A minibinder against a BON domain-containing protein

A loop histidine, with a tyrosine and several aliphatic side chains around it, marked the binding site on this BON domain-containing protein from Actinomycetota. The binder was a three-helix design of 65 residues. All structures and outcomes here were computed, so they are plausible predictions that no experiment has checked.

Target sequence: MSDMANTAIDDRASAERVREHADELRAAAHEIGVTDVRLLDNGVVVVHSDDPGYRHVIALVGRARDIVGSYVHVITDDVPAAVGAPPL

Starting binder: SVRATMKEQLLNFIVFVYDRTKSKKAKKFLKKLFKKVKKNRLSEKKLEKYLNKVAAILKKVPANQ

The two are predicted to dock like this:
């Protein structure tokens, strides 16, 4: 069990850090082809993606790390955990 | 690299879903998958396959209260 219970991304971006870069993140999302960018209070970014293979989401994670300076977790809007996320 | 980004995302995604599911079966699967992903150099295709599997589990988890 141990590794999983203690696994954390050391510099995972907070919601506030993500909001500071909202314009750049929206632009990156547009370039990649994901839409409806939203943000949960725990710093998780929610997007709409028509790519079932996750490649667009993966690309955004890479761009967001470059933009924000720390890891940004991204999920898609088709899961219950994404419900209620306001627009970024 | 793309593979390194996929691995990082997959490990985080497994933990994210593990913390949210109440299914003992799903927790057992996610725990085994986490060890497999950490222990092995998986191809991009396999990493993407597992991302989709973990996403399918998350789709079944009700919103938390």
């Amino acid at each position: 069990m141990s590794d999983m219970a203690n696994t954390a991304i050391d510099d995972r971006a907070s919601a506030e850090r993500v909001r500071e870069h909202a314009d750049e993140l929206r632009a990156a999302a547009h370039e990649i082809g994901v839409t409806d960018v939203r943000l949960l209070d725990n710093g998780v970014v929610v997007v709409h993606s028509d790519d079932p293979g996750y490649r667009h989401v993966i690309a955004l994670v890479g761009r967001a790390r470059d933009i924000v300076g720390s890891y940004v977790h991204v999920i898609t809007d088709d899961v219950p955990a994404a419900v209620g996320a306001p627009p970024l | 690299s793309v593979r390194a980004t996929m691995k990082e995302q997959l490990l985080n995604f497994i933990v994210f879903v593990y913390d949210r599911t109440k299914s003992k079966k799903a927790k057992k699967f996610l725990k085994k998958l986490f060890k497999k992903v950490k222990k092995n150099r998986l191809s991009e295709k396999k990493l993407e396959k597992y991302l989709n599997k973990v996403a399918a589990i998350l789709k079944k988890v009700p919103a938390n209260q």

The binder's first helix lay across that histidine, His73, and the target's Ile58, Val61 and Tyr71. Its second helix met the target's N-terminus, and its third ran past the target's Tyr54 and Asp78. Each step altered the template, meaning the best binder up to that point, and was compared with it.

1. The first step put serine in place of Met6, which rested against the target's Ile58 from the first helix. The variant ranked worse and could not be placed reliably on the target. Serine was probably too short and polar to cover the isoleucine.

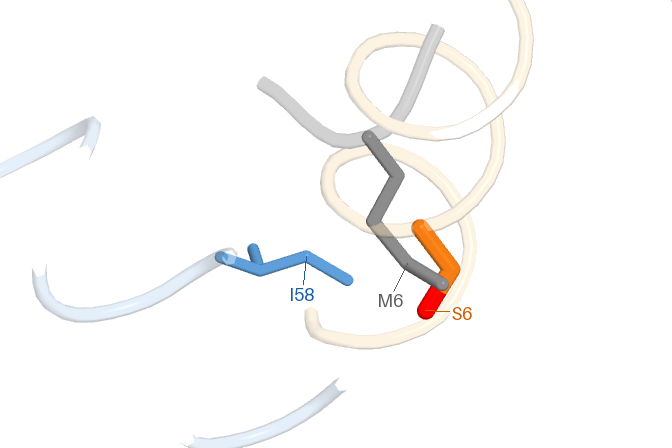
Serine in place of Met6 near target Ile58, with the old side chain gray, the new one orange and the target blue. Dashes in these pictures mark polar contacts in a single prediction; the text follows the consensus of the predictions, so the two can differ.

2. Leucine went in place of Phe16, whose ring sat among the target's Val44, His73, Ile75 and Ala81. The modelled interaction got weaker, with no dependable binding geometry. Leucine, though hydrophobic, may have filled this patch too poorly for the starting interface to hold.

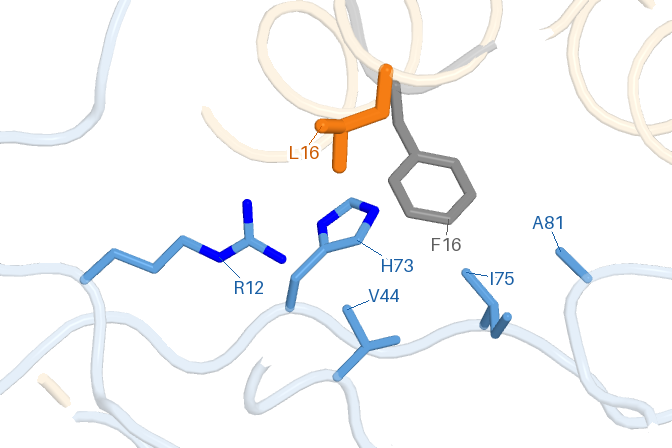
Leucine in place of Phe16, overlaid on the template's pose, with target Val44, His73, Ile75 and Ala81.

3. Tyrosine in place of Val15 came with phenylalanine in place of Lys59. The valine had touched target Met4, and the lysine had formed a salt bridge with target Asp78. The pair was inferior by the score, and its placement was uncertain. Losing the charge pair could have hurt, as could the bulk at position 15.

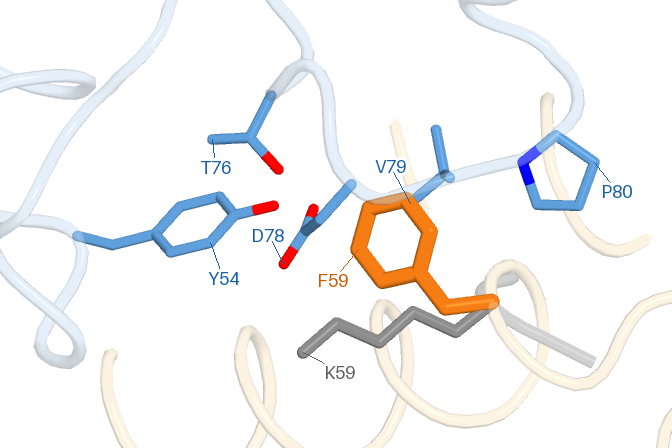
Phenylalanine in place of Lys59, overlaid near target Asp78, Val79 and Pro80.

4. On the third helix, valine was tried in place of Leu58, which leaned on target Val79. This ranked worse and gave no convincing complex. Valine has less reach and suits a helix less well, and either may have mattered.

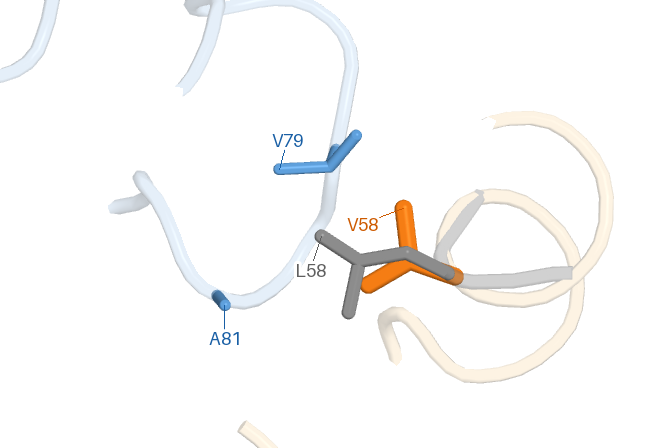
Valine in place of Leu58, overlaid near target Val79 and Ala81.

5. Glutamine went in place of Glu48, and isoleucine in place of the binder's Val61. The glutamate had touched target Gly53 and paired with Arg55, while the valine, in the binder's tail, grazed target Pro80. The modelled interaction weakened and the pose became doubtful, possibly through loss of the salt bridge, though neither substitution was tested alone.

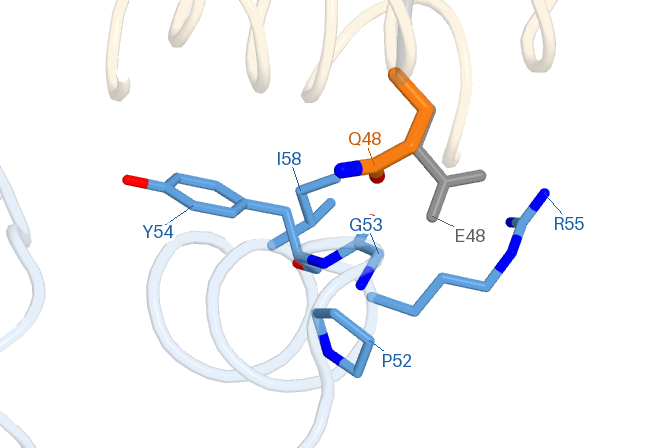
Glutamine in place of Glu48, overlaid near target Gly53, Tyr54 and Arg55.

6. Serine in place of Asn12, which lay against target Tyr71, was combined with aspartate in place of Glu48, the partner of target Arg55. The design ranked worse, with no trustworthy pose. The charge survived, but both side chains were shorter and may have missed their partners.

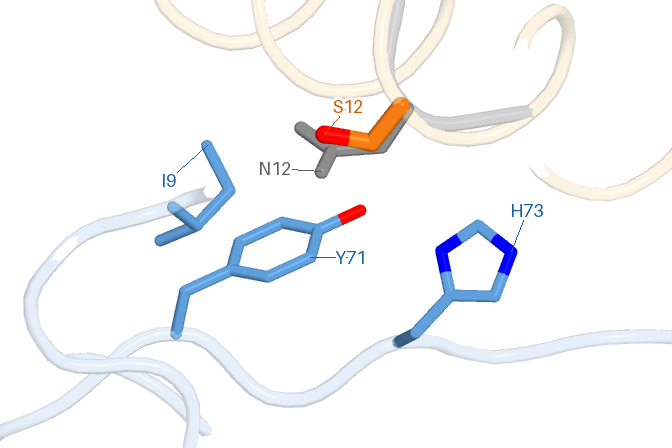
Serine in place of Asn12, overlaid near target Ile9, Tyr71 and His73.

7. Serine in place of Asn12 returned with lysine in place of Glu48, again altering the neighbours of target Tyr71 and Arg55. The result was inferior by the score, its binding mode unresolved. Lysine might have repelled the arginine, but the shared serine could account for this step and the previous one.

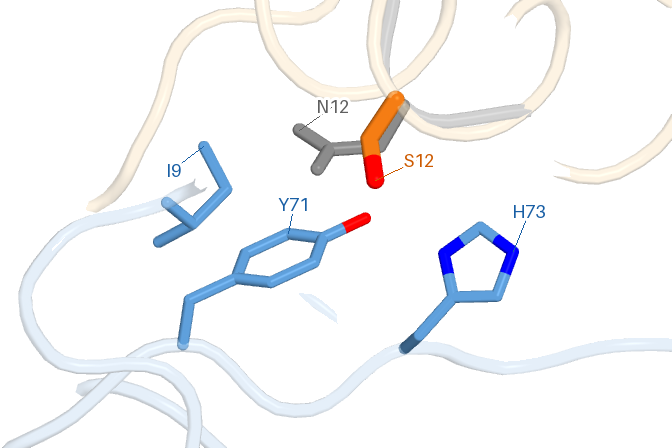
Serine in place of Asn12, superposed beside target Ile9, Tyr71 and His73.

8. Leucine went in place of Asn12, beside target Tyr71, and tyrosine in place of Phe16, on the patch around target Val44. The modelled interaction got weaker. Without a reliable pose, the contacts could not show which substitution was responsible.

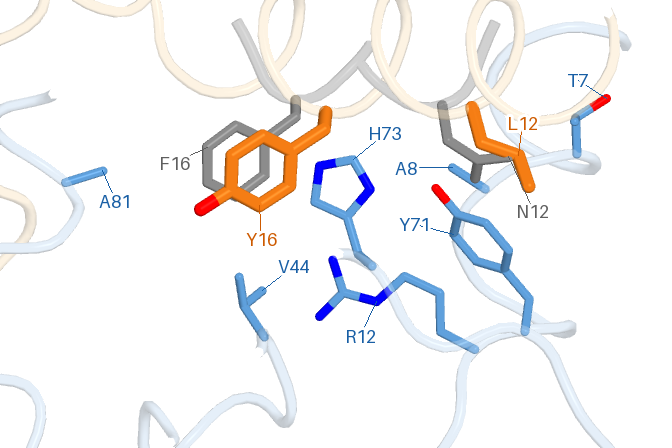
Leucine in place of Asn12 and tyrosine in place of Phe16, with target Val44, Tyr71 and His73.

9. Facing the same target surfaces, serine in place of Asn12 was paired with histidine in place of Phe16. The variant ranked worse and found no secure placement, so the starting design remained the template. A polar ring may have suited the hydrophobic patch poorly, although the serine again clouded the reading.

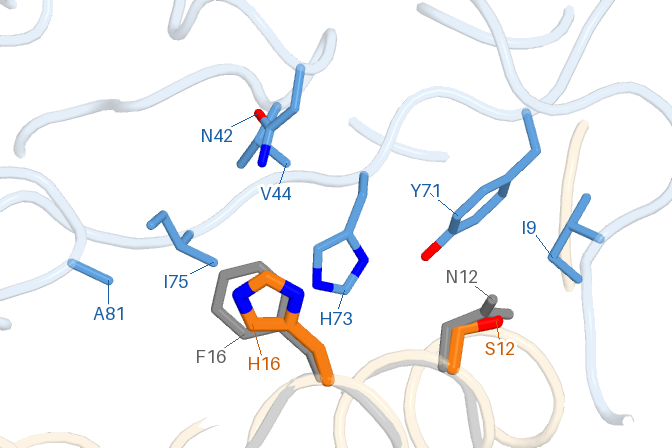
Serine in place of Asn12 and histidine in place of Phe16, overlaid near target Val44, Tyr71, His73 and Ile75.

10. Tyrosine went in place of Gln9, and glutamine in place of Val15. Gln9 had touched target Ile58 and hydrogen-bonded to the Val74 backbone, and Val15 had rested on target Met4. This design ranked far better and became the template. Tyr9 kept the backbone bond while its ring met the target's Tyr54, Val57, Ile58, Val61 and His73, and Gln15 stayed on Met4. The binder's Asn12 gained a hydrogen bond to target Arg12, while Phe13 left target Tyr54 and the contacts with target Met1 were lost. Filling a largely hydrophobic hollow without giving up the hydrogen bond probably drove the gain, but the two substitutions were not separated here.

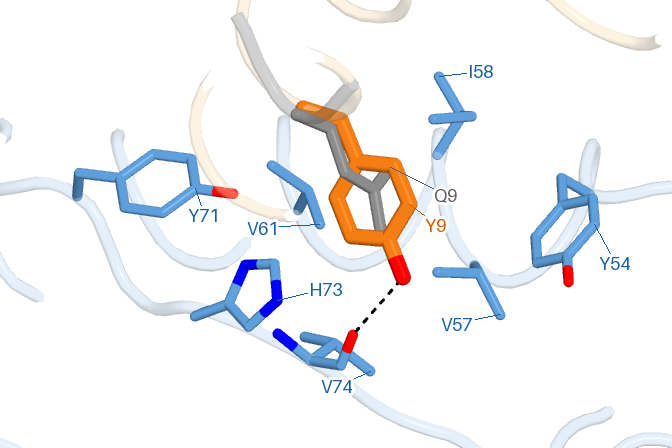
Tyrosine in place of Gln9, with target Tyr54, Val57, Ile58, Val61, His73 and Val74.

11. Leucine in place of Tyr9, the occupant of that hollow, came with methionine in place of Lys59, the partner of target Asp78. The modelled interaction got far weaker, and no credible pose remained. Neither new side chain could supply its predecessor's polar interaction, so both may have contributed.

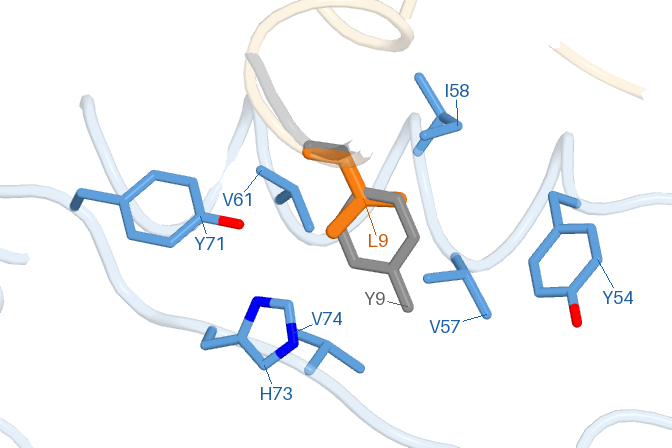
Leucine in place of Tyr9, overlaid near target Ile58, Val61, His73 and Val74.

12. Tyrosine was tried alone in place of Phe16, which still touched target Val44, His73, Ile75 and Ala81. The ranking hardly moved, and the template stayed. The new ring kept all those partners except Ala81, suggesting that the hydroxyl was tolerated but added little.

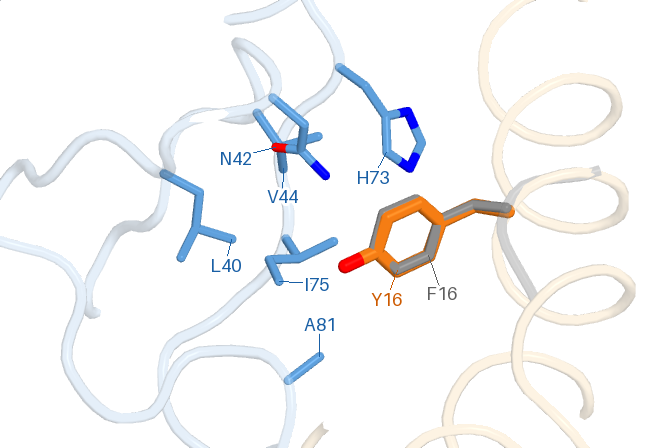
Tyrosine in place of Phe16, with target Val44, His73, Ile75 and Ala81.

13. Leucine in place of Phe16, on the same patch, accompanied tyrosine in place of Glu48, which now only brushed target Gly53. The design was about level by the score and was not kept. Leu16 made only glancing contacts, Tyr48 lay on target Gly53 and Tyr54, and Asn12 lost its bond to target Arg12. Leucine had hurt in step 2, so either Tyr48 compensated or this template perhaps relied less on Phe16.

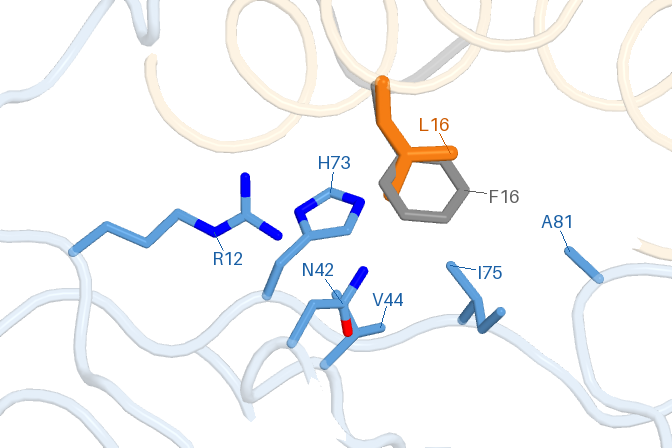
Leucine in place of Phe16, with target Arg12, Val44 and His73.

14. Alanine went in place of Gln15, which rested on target Met4. The modelled interaction was essentially unchanged, and glutamine was retained. Ala15 just skimmed target Met4 and Ala8, and the bond to target Arg12 was again lost. Both that bond and the glutamine seemed dispensable, pointing to Tyr9 as the main source of the gain in step 10.

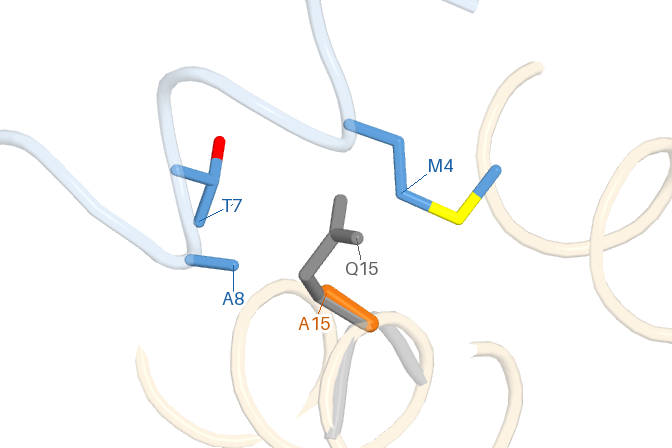
Alanine in place of Gln15, with target Met4, Thr7 and Ala8.

15. Leucine was put in place of Tyr18, another neighbour of target Met4. It ranked about the same and was not carried forward. Leu18 scarcely reached Met4, Gln15 picked up target Ile9, and the bond to target Arg12 disappeared. This edge of the interface apparently tolerated small trades.

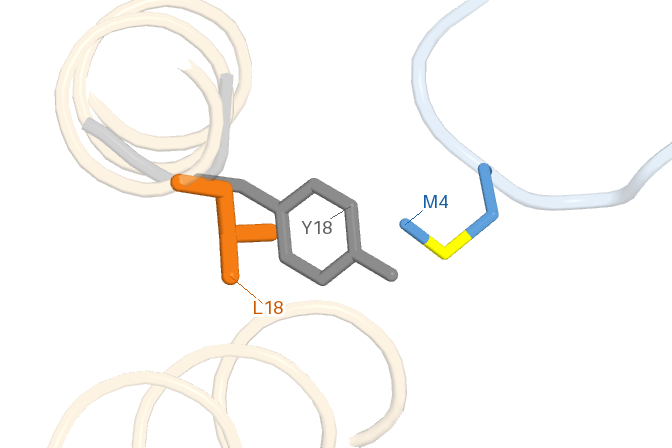
Leucine in place of Tyr18, with target Met4.

16. Aspartate went alone in place of Glu48, which lightly touched target Gly53. The result was neither superior nor inferior by the score, and the template stood. Asp48 merely grazed target Tyr54. With the salt bridge to target Arg55 already absent, there was presumably little to lose.

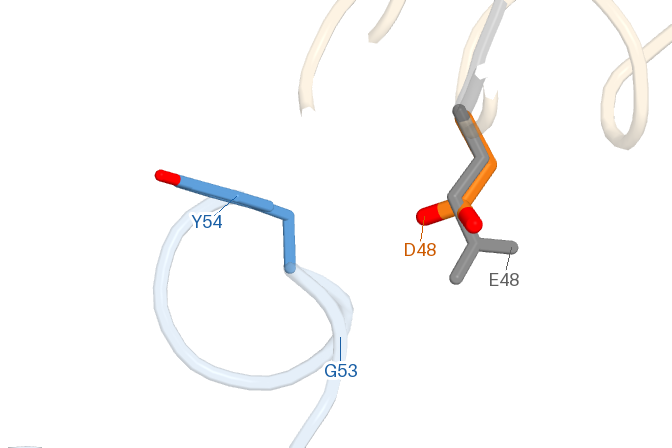
Aspartate in place of Glu48, with target Gly53 and Tyr54.

17. Lysine went in place of Ala55, a third-helix residue in faint contact with target Tyr54. The modelled interaction got stronger, and this became the template. Lys55 hydrogen-bonded to target Thr76, formed a salt bridge with Asp78 and lay against Val79. The target's Tyr54 also gained packing from the binder's Glu48 and hydrogen bonds from the backbones of Leu51 and Asn52. The long, positive side chain reached partners that alanine could not, and probably helped seat the helix.

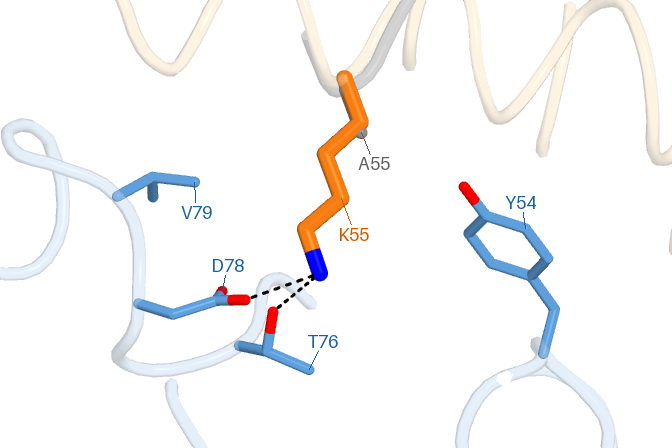
Lysine in place of Ala55, with target Tyr54, Thr76, Asp78 and Val79.

18. On the second helix, glutamate went in place of Lys31 and isoleucine in place of Lys35. Lys31 had brushed target Ser2, Asp3 and Met4, and Lys35 had formed a salt bridge with Asp3. The ranking held steady, and neither substitution was kept. Glu31 only grazed Met4 and Ile35 had no lasting partner, so this salt bridge, probably exposed to solvent, seemed to be worth little.

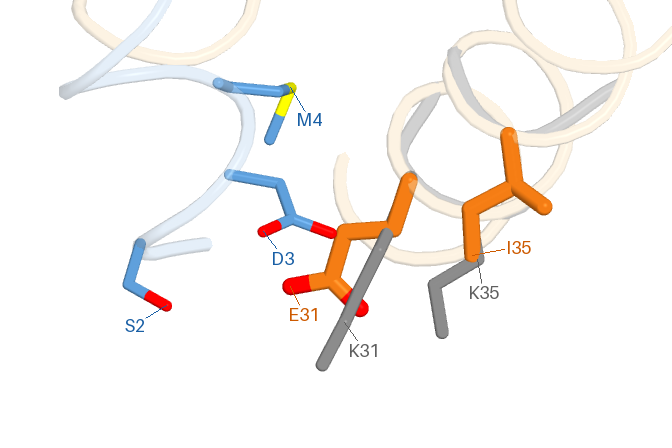
Glutamate in place of Lys31 and isoleucine in place of Lys35, with target Ser2, Asp3 and Met4.

The best design came from step 17 and carried Tyr9, Gln15 and Lys55. It ranked far better than the start, and its interface was predicted with confidence.

Final binder: SVRATMKEYLLNFIQFVYDRTKSKKAKKFLKKLFKKVKKNRLSEKKLEKYLNKVKAILKKVPANQ

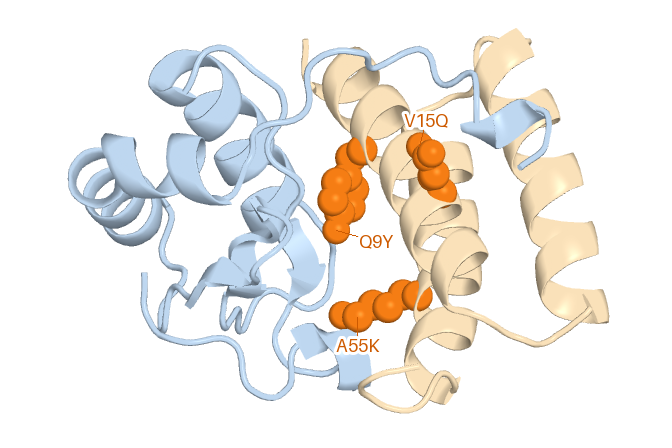
The final complex, with the target pale blue, the binder pale orange and the side chains that differ from the start as orange spheres.

The predictions favored, above all, tyrosine at binder position 9, with its ring against the target's Val57, Ile58, Val61 and His73 and a hydrogen bond to the Val74 backbone. They also favored lysine at 55, joining Lys59 at target Asp78. Hydrophobic support came from the binder's Met6, Leu58 and an aromatic ring at 16. Trimming these was unfavorable in the starting design, although position 16 appeared more forgiving later. Changes to Asn12 or Lys59 also called for caution, but were only tested alongside other substitutions. Once Tyr9 was present, binder positions 15, 18, 31, 35 and 48 accepted the changes tried without benefit. The main things to avoid were shrinking the hydrophobic contacts and stripping the polar groups from positions 9 and 59 together.